Student: The target is a phage head closure protein from Eubacteriales: MDDEIILIAVKTGTDDIGNPVVVEKTERAVICKVQSVDRQEFFKAGQVGMNPKYRFDTDKVNYNGEELVKYKDKVYGIYRTYERTDSDTIELYAEEKAGVTYVEQDD

The starting nanobody, numbered sequentially along its chain: QVQLVESGGGLVQPGGSLRLSCAASRSISSFFRMGWYRQAPGKERESVASMGRKGVLFIADSVKGRFTISRDNAKNTVYLQMNSLKPEDTAVYYCTTWEHNKPPQSWGQGTQVTVSS

Co-folded model of the target and the binder:
Amino acid sequence: MDDEIILIAVKTGTDDIGNPVVVEKTERAVICKVQSVDRQEFFKAGQVGMNPKYRFDTDKVNYNGEELVKYKDKVYGIYRTYERTDSDTIELYAEEKAGVTYVEQDD
Amino acid sequence: QVQLVESGGGLVQPGGSLRLSCAASRSISSFFRMGWYRQAPGKERESVASMGRKGVLFIADSVKGRFTISRDNAKNTVYLQMNSLKPEDTAVYYCTTWEHNKPPQSWGQGTQVTVSS
């Protein structure tokens, strides 16, 4: 099933008191297939306290190393990828936000 | 296979500070993400803080504003600065790496942090 995600690239810096801040943000909508994370991935990610939520399968050319992805108005962290050797597909593994907070610029 | 060595733990009073280090056996600039998880006896493993290669920070709500993650690529080391420590931060802290095409890895023995009066 084809769906749309927004890949989010940020550039971070520091403010005058040393706090991390976002200095640049770009968003690109791409087409993907949304998959549930399989049992093996869920188990391995859980061994490091991570809660995987989605796997997004998209064309390799759509991915530029972004570390954040928006899907259905929620932002997730991409914690790893897997480039298939037998196709043009890259798998993007996204973590559940519960218990983990990413740093964003305030609106 | 990358080797990770955690250090910097210890016994500290509530409100105190510690800085943990994770030294890697190879260049850390190639990892997709590096970070820390912790586990207290009888509790589930909890991701604490991590940093992506492009500088995105992922920080657990329970430590936001108190813990800071950073890295020094020249020293192949990731740091966790822990301030305003609380007894509930008592745990073994482990360093974790994520690489493209591989599941997350945590190979170290961890470093104990104990926050007690």

Tutor: All structures and binding outcomes here are computed predictions, with no assay behind them.

Student: The binder's Phe32, in CDR1, packs against the target's Ile78, Tyr79 and Arg80. Would F32H be a stronger or weaker candidate?

Tutor: Weaker than the start, by the prediction. His32 keeps Tyr79 and Arg80 but loses Ile78. Its smaller, more polar ring probably covers that patch less well.

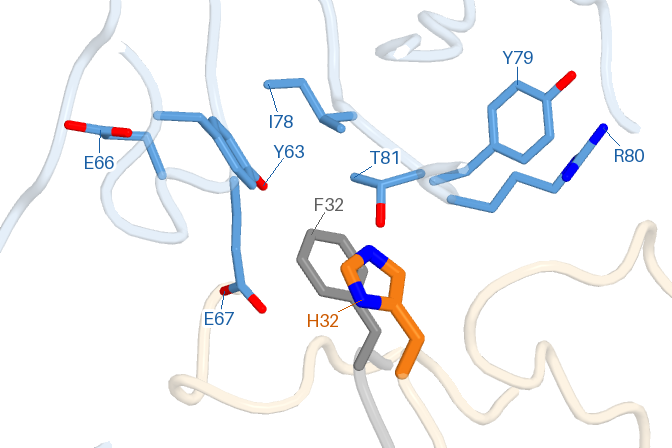
F32H near target Ile78, Tyr79 and Arg80, with the old side chain gray, the new one orange and target residues blue. The close-ups each come from a single predicted structure, whose polar contacts are dashed; only those that persist from model to model count as bonds in the text.

Student: In CDR2, Phe58 rests on the target's Leu68 and Gly77. How should F58N rank against the current lead?

Tutor: Far below it in predicted binding. Asn58 trades that packing for a hydrogen bond to target Glu95, while binder Arg33 loses its salt bridge to Glu95 and its bond to Ile78's backbone. A small amide seems a poor substitute for the nonpolar ring.

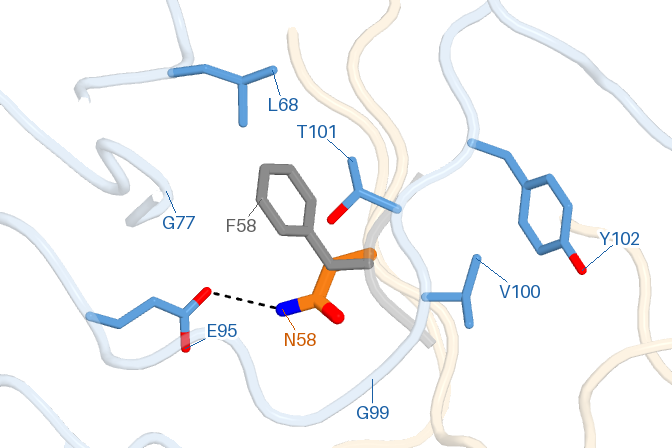
F58N with target Leu68, Gly77 and Glu95.

Student: Gly52 in CDR2 only grazes target Glu67. Up, down or flat for G52S?

Tutor: Sharply down, in the model. Ser52 hydrogen-bonds to Glu67, but the backbones of binder Arg53 and Val56 stop doing so. Even a small side chain may disturb the loop's hold on that glutamate.

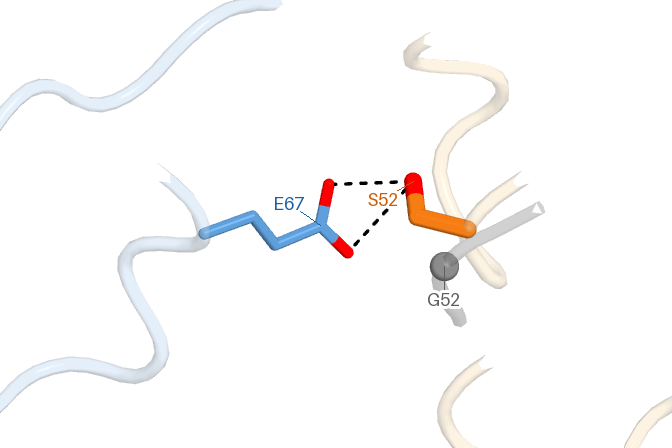
G52S beside target Glu67.

Student: Is F32L/G55S/F58T likely to be stickier? Besides the two phenylalanines, it replaces CDR2's Gly55, whose backbone bonds to target Thr12.

Tutor: No, it is predicted to be much less sticky. On the target, Leu32 keeps only Arg80, Ser55 bonds to Val10's backbone, and Thr58 moves to Val100 and Tyr102. Lost aromatic packing may matter, but these mutations can't be judged separately.

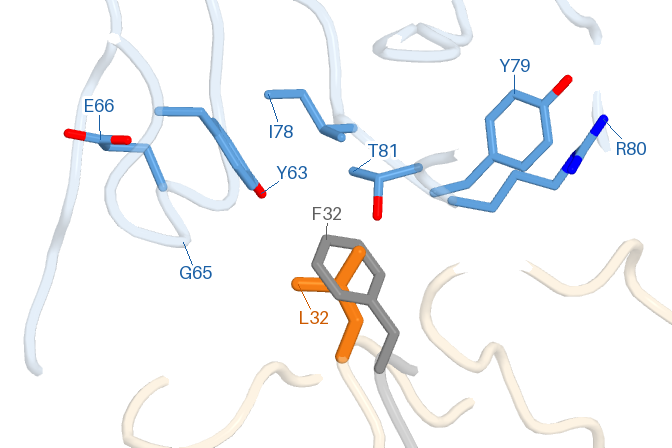
F32L with target Ile78, Tyr79 and Arg80.

Student: CDR2's Ile59 brushes target Val100, Thr101 and Tyr102. In CDR3, Lys102 grazes target Arg80 and Pro104 packs on Val48. Does I59Y/K102S/P104G bring stronger binding?

Tutor: No, predicted binding weakens greatly. No reliable bound arrangement emerges, so there are no contacts to explain why.

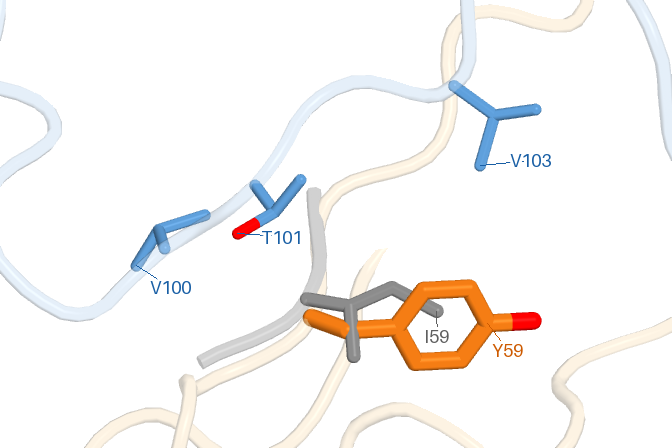
I59Y near target Val100, Thr101 and Val103.

Student: Does V56A/F58D/E99Q improve binding? CDR2's Val56 packs on target Val10, Glu67 and Leu68, and its backbone bonds to Glu67. Phe58 also meets Leu68, while CDR3's Glu99 hardly reaches target Arg80.

Tutor: No, the prediction is much worse, and the binder's placement is uncertain. Trimming valine and putting a charge in place of phenylalanine plausibly strips away nonpolar packing, though no single mutation can be blamed.

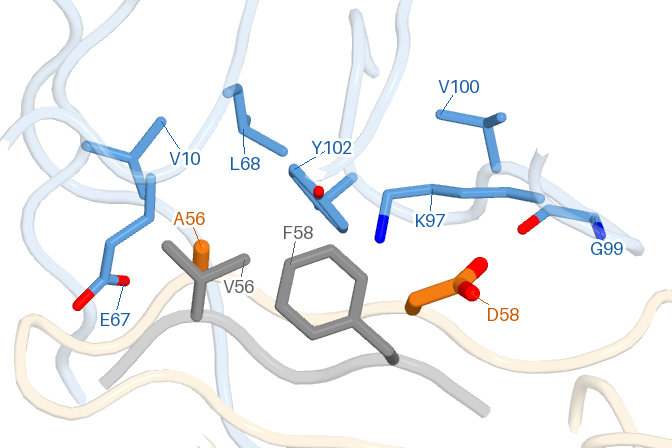
F58D and V56A with target Val10, Glu67 and Leu68.

Student: V56P/P104R replaces that same valine and the proline lying on target Val48. Stronger or weaker?

Tutor: Weaker, the model suggests. The binder shifts, and Pro56 now meets target Thr12 and Pro20. Proline has no backbone NH to offer Glu67, and Arg104 lands near the target's like-charged Lys44. Either could contribute.

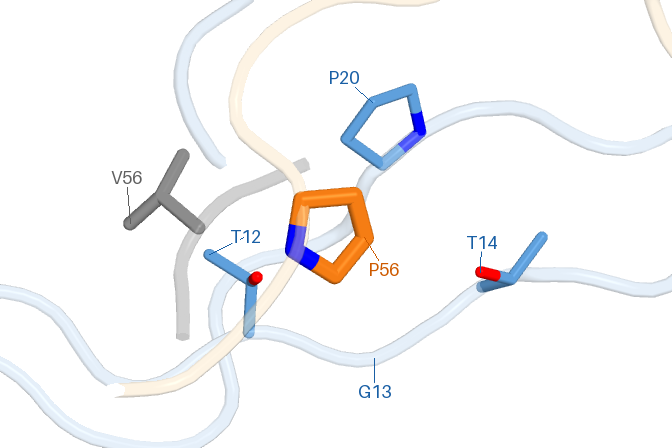
V56P near target Thr12 and Pro20, with the old binder overlaid on the new pose.

Student: Gly55's backbone bonds to target Thr12. CDR3's Asn101 packs on target Tyr82 and bonds to the backbones of Thr81 and Glu83. Where does G55I/N101T rank?

Tutor: Far below the current lead, as computed, with no dependable pose. Both new side chains branch close to the backbone and might strain their loops, but that is conjecture.

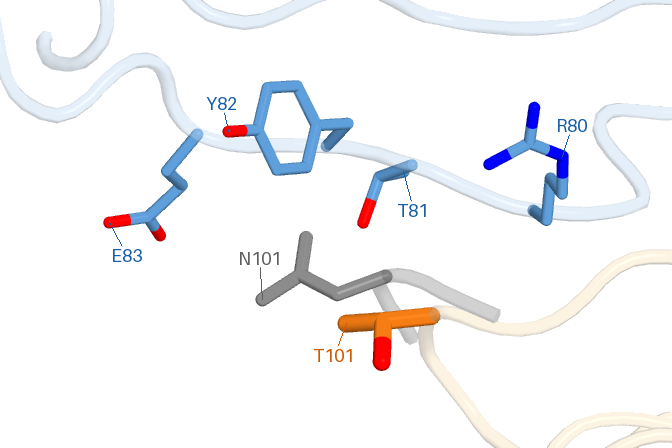
N101T with target Thr81, Tyr82 and Glu83.

Student: Ile59 makes only glancing contact with target Val100 through Tyr102. Up, down or flat for I59H alone?

Tutor: Well down, in the prediction. His59 also just skims the target, and binder Arg33 loses its bond to target Ile78's backbone. These contacts don't explain so large a drop.

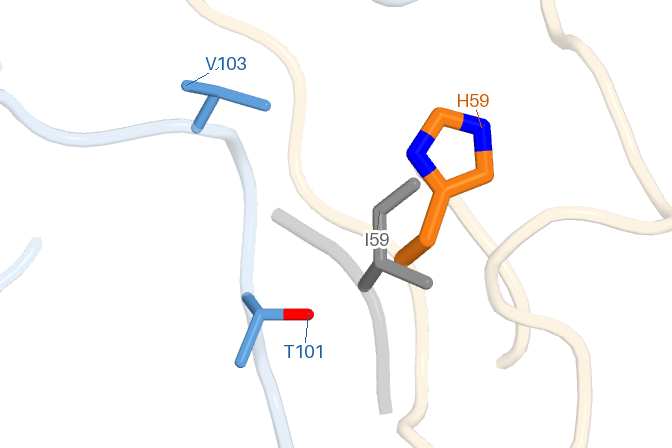
I59H near target Thr101 and Val103.

Student: In CDR2, Lys54 bonds to target Asn64's backbone, packs on Gly65 and Glu67, and bonds to Glu67 through its own backbone. Leu57 touches target Pro20. Is K54R/L57P likely to be stickier?

Tutor: Yes, it is predicted to be stickier, and it becomes the current lead. Arg54 keeps lysine's contacts and adds a bond to target Gly65's backbone, as suits a group with more hydrogen-bond donors. Pro57 packs on target Thr12, Pro20 and Tyr102, bonds to Tyr102 through its backbone, and may stiffen the loop. Either or both could account for the gain.

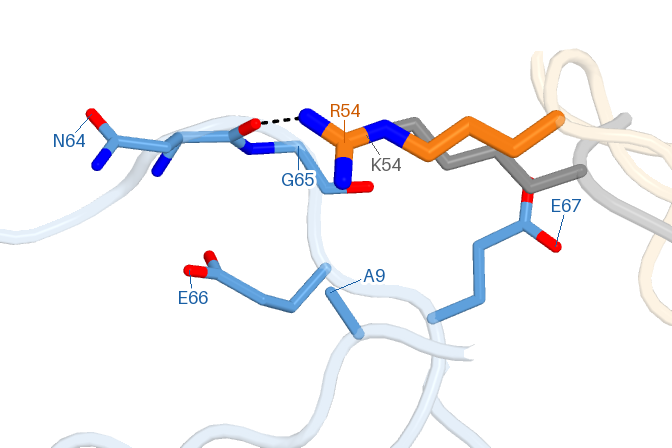
K54R with target Asn64, Gly65 and Glu67.

Student: Asn101 still lies along target Thr81, Tyr82 and Glu83. Does N101L strengthen binding over this new lead?

Tutor: No, modelled binding weakens greatly, and no convincing complex forms. Leucine is similar in size but lacks the amide, so side-chain hydrogen bonding to the target's backbone probably matters here.

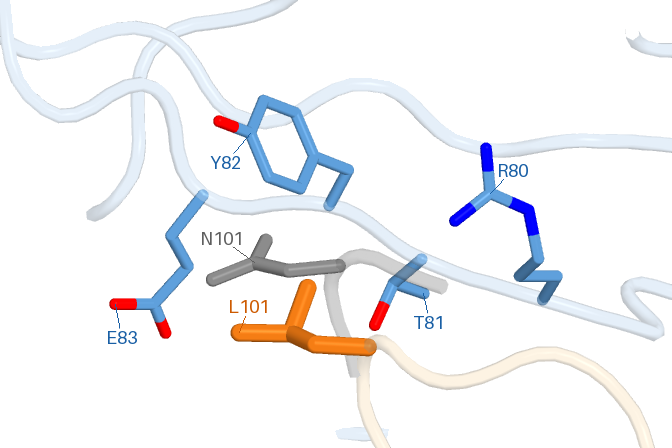
N101L beside target Thr81, Tyr82 and Glu83.

Student: Phe32 now spans target Ile78 through Thr81, and Phe58 touches Leu68, Gly77, Ala98 and Val100. Does F32Y/F58W improve binding?

Tutor: No, it is predicted to be far worse, without a trustworthy pose. Both side chains grow, so crowding is possible, but this pair can't tell us where.

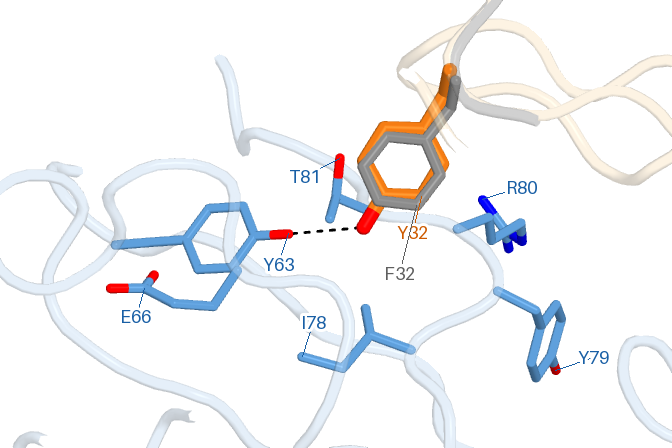
F32Y with target Ile78, Tyr79, Arg80 and Thr81.

Student: CDR2's Arg53 bonds to target Glu67 through its backbone, and Arg54 reaches the backbones of target Asn64 and Gly65. Is R53H/R54M stronger or weaker?

Tutor: Weaker, by the prediction. His53 picks up a bond to target Gly65's backbone. Met54 preserves the packing but cannot donate arginine's side-chain hydrogen bonds. Removing positive charge near the acidic Glu67 may also cost something.

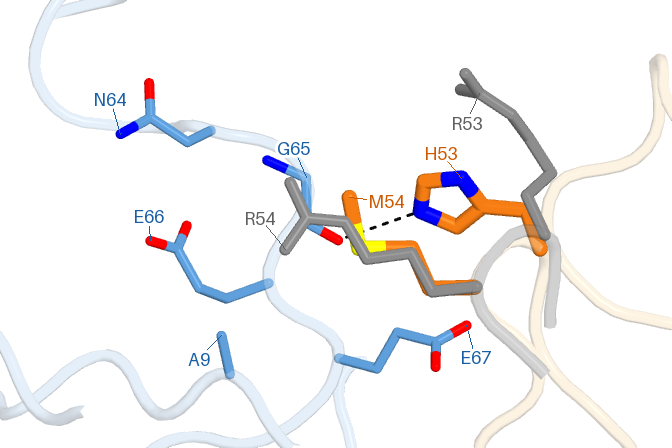
R54M and R53H with target Asn64, Gly65 and Glu67.

Student: In the current lead, CDR1's Arg33 forms a salt bridge with target Glu67 and packs on Tyr79. How should R33N rank?

Tutor: Far lower in predicted binding. Asn33 loses the bridge and scarcely reaches Tyr79, while binder Pro57 and Ile59 lose backbone bonds to the target. Arginine's length and charge both appear useful.

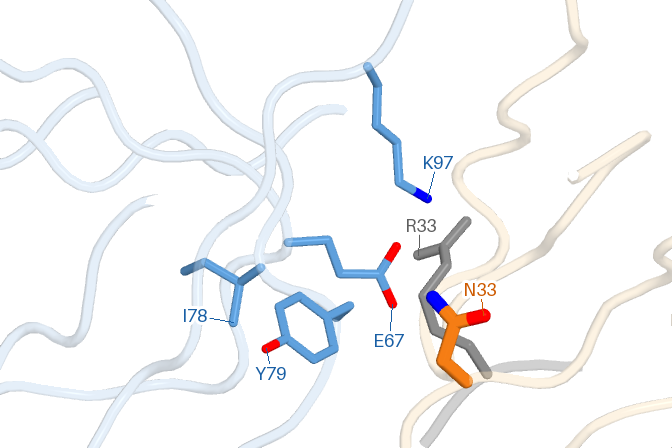
R33N with target Glu67 and Tyr79.

Student: Phe32 covers target Ile78 through Thr81. In CDR3, Thr96 touches target Val48, and Trp98 touches Met50 and Tyr79. Up, down or flat for F32E/T96W/W98I?

Tutor: Up, in the model, making this the current lead. Glu32 hydrogen-bonds to target Thr81's side chain and backbone. Trp96 covers both Val48 and Met50, a nonpolar patch suited to a broad ring, while Ile98 packs on Tyr79 and Arg80. The credit can't be divided, but position 32 evidently needn't be aromatic in this setting.

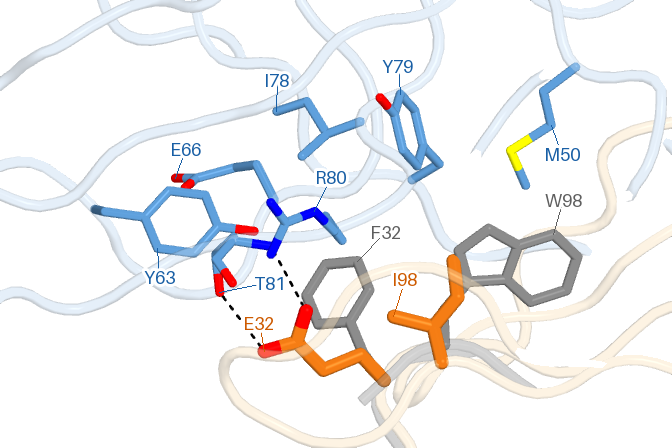
F32E and W98I with target Met50, Tyr79, Arg80 and Thr81.

Student: Pro104 still packs on target Val48. Is P104S likely to be stickier?

Tutor: Yes, the prediction is stickier, so it takes over as the current lead. Ser104 makes no lasting target contact, but binder Glu32 gains packing on target Arg80 and Thr81, and Pro57 on Thr12. Some other packing is lost, so the contacts give no clear explanation. Perhaps CDR3 settles better without the rigid proline.

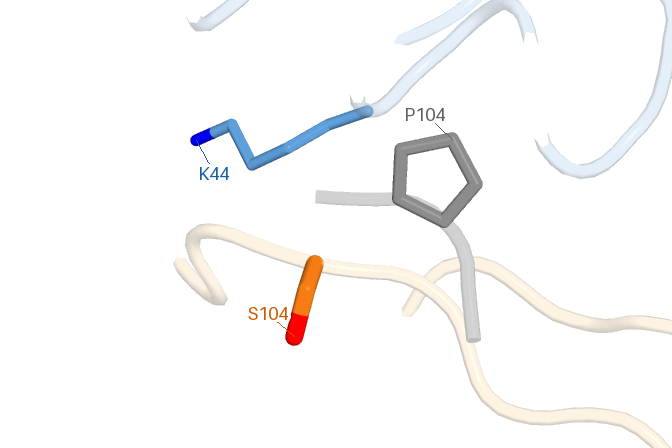
P104S near target Lys44, with the old binder overlaid on the new pose.

Student: Phe58 now sits among target Gly77, Ile78, Ala98 and Val100. Does F58W by itself bring stronger binding?

Tutor: No, computed binding falls steeply. Trp58 moves to target Lys97, Gly99 and Thr101, and binder Val56 loses both its bond to Glu67 and its packing on Leu68. The larger ring probably doesn't fit phenylalanine's site.

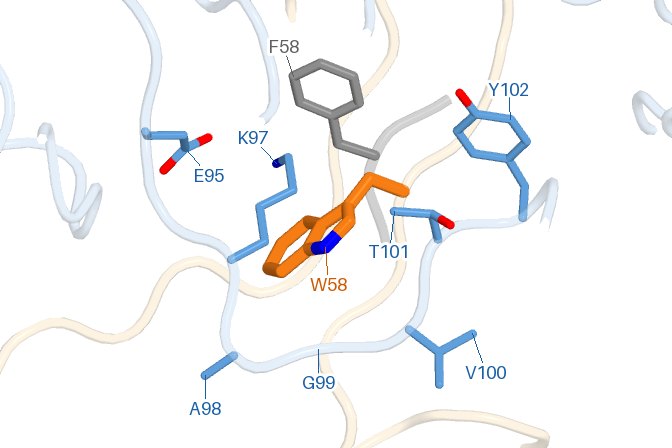
F58W with target Lys97, Ala98, Gly99, Val100 and Thr101.

Student: Does R54N/F58Y improve binding? It replaces the same ring, plus the arginine bonded to target Asn64's backbone.

Tutor: No, it is predicted to be much worse. Asn54 bonds to target Gly65 and Glu67 but no longer to Asn64, and Tyr58 finds no stable contact. Binder Arg53 and Val56 also let go of Glu67. Tyrosine's hydroxyl may be unwelcome in that nonpolar site, though the shorter residue at 54 could share the blame.

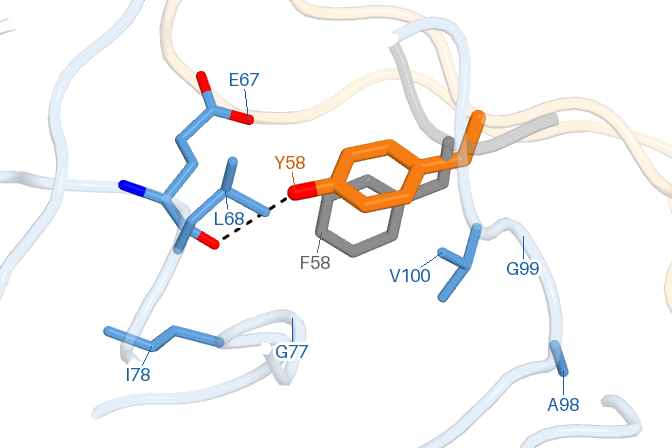
F58Y with target Gly77, Ile78, Ala98 and Val100.

Student: Val56 lies against target Val10, Glu67 and Leu68. Ile59 now packs on target Pro20 and pairs backbones with Gly99. CDR3's Gln105 bonds to target Lys44's backbone and touches Val48. Is V56H/I59V/Q105V stronger or weaker?

Tutor: Much weaker, as modelled. His56 leaves Glu67 and Leu68 for target Thr12 and Tyr102, Val59 makes only faint contact, and Val105 keeps Val48 without the hydrogen bond. The loss of backbone bonds around CDR2 may matter, but no mutation is isolated.

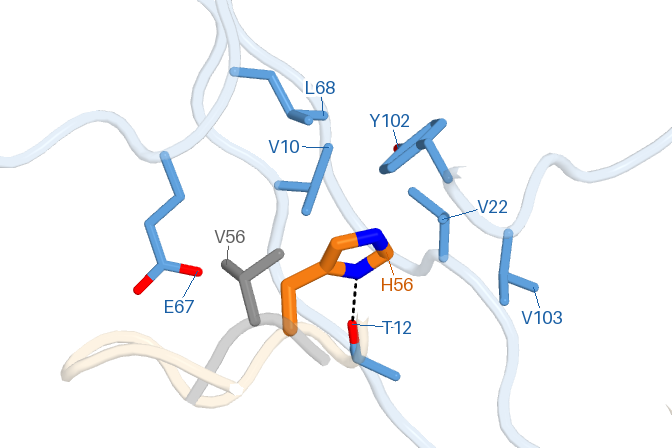
V56H with target Val10, Thr12, Glu67, Leu68 and Tyr102.

Student: Which design comes out best overall?

Tutor: The one carrying K54R/L57P, F32E/T96W/W98I and P104S. It is predicted to bind far better than the start, with a confidently modelled interface.

Its sequence is: QVQLVESGGGLVQPGGSLRLSCAASRSISSFERMGWYRQAPGKERESVASMGRRGVPFIADSVKGRFTISRDNAKNTVYLQMNSLKPEDTAVYYCWTIEHNKPSQSWGQGTQVTVSS

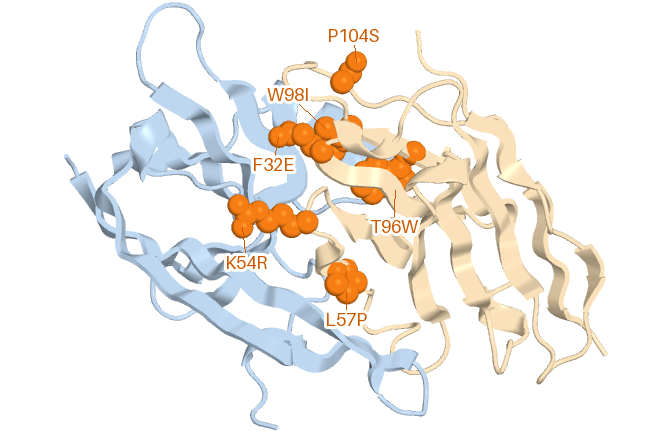
The final complex, with the target pale blue, the binder pale orange and side chains that differ from the start as orange spheres.

Student: What does this target want from a binder?

Tutor: The predictions favor a close hold on the target's Glu67, through a salt bridge from binder Arg33 and backbone bonds from Gly52, Arg53, Arg54 and Val56. That suggests no side chain at 52 and a long hydrogen-bond donor at 54. Next along the binder, they favor nonpolar Val56, Pro57, Phe58 and Ile59. Phenylalanine at 58 looks especially hard to replace, since every variant changing it does far worse.

Along the target's Tyr79 to Glu83 strand, the favored design combines hydrogen bonds from binder Glu32 and Asn101 with packing from Ile98. Binder Trp96 covers the target's nonpolar Val48 and Met50, helped at Val48 by framework Tyr37, and serine is preferred to proline at 104. Support for Glu32, Arg54, Pro57, Trp96 and Ile98 comes from combined mutations.

The predictions argue against shortening and neutralizing Arg33, removing Asn101's amide, putting histidine at 59, or making position 58 larger or polar. They also discourage new CDR2 contacts that come at the expense of its backbone bonds to the target's Glu67.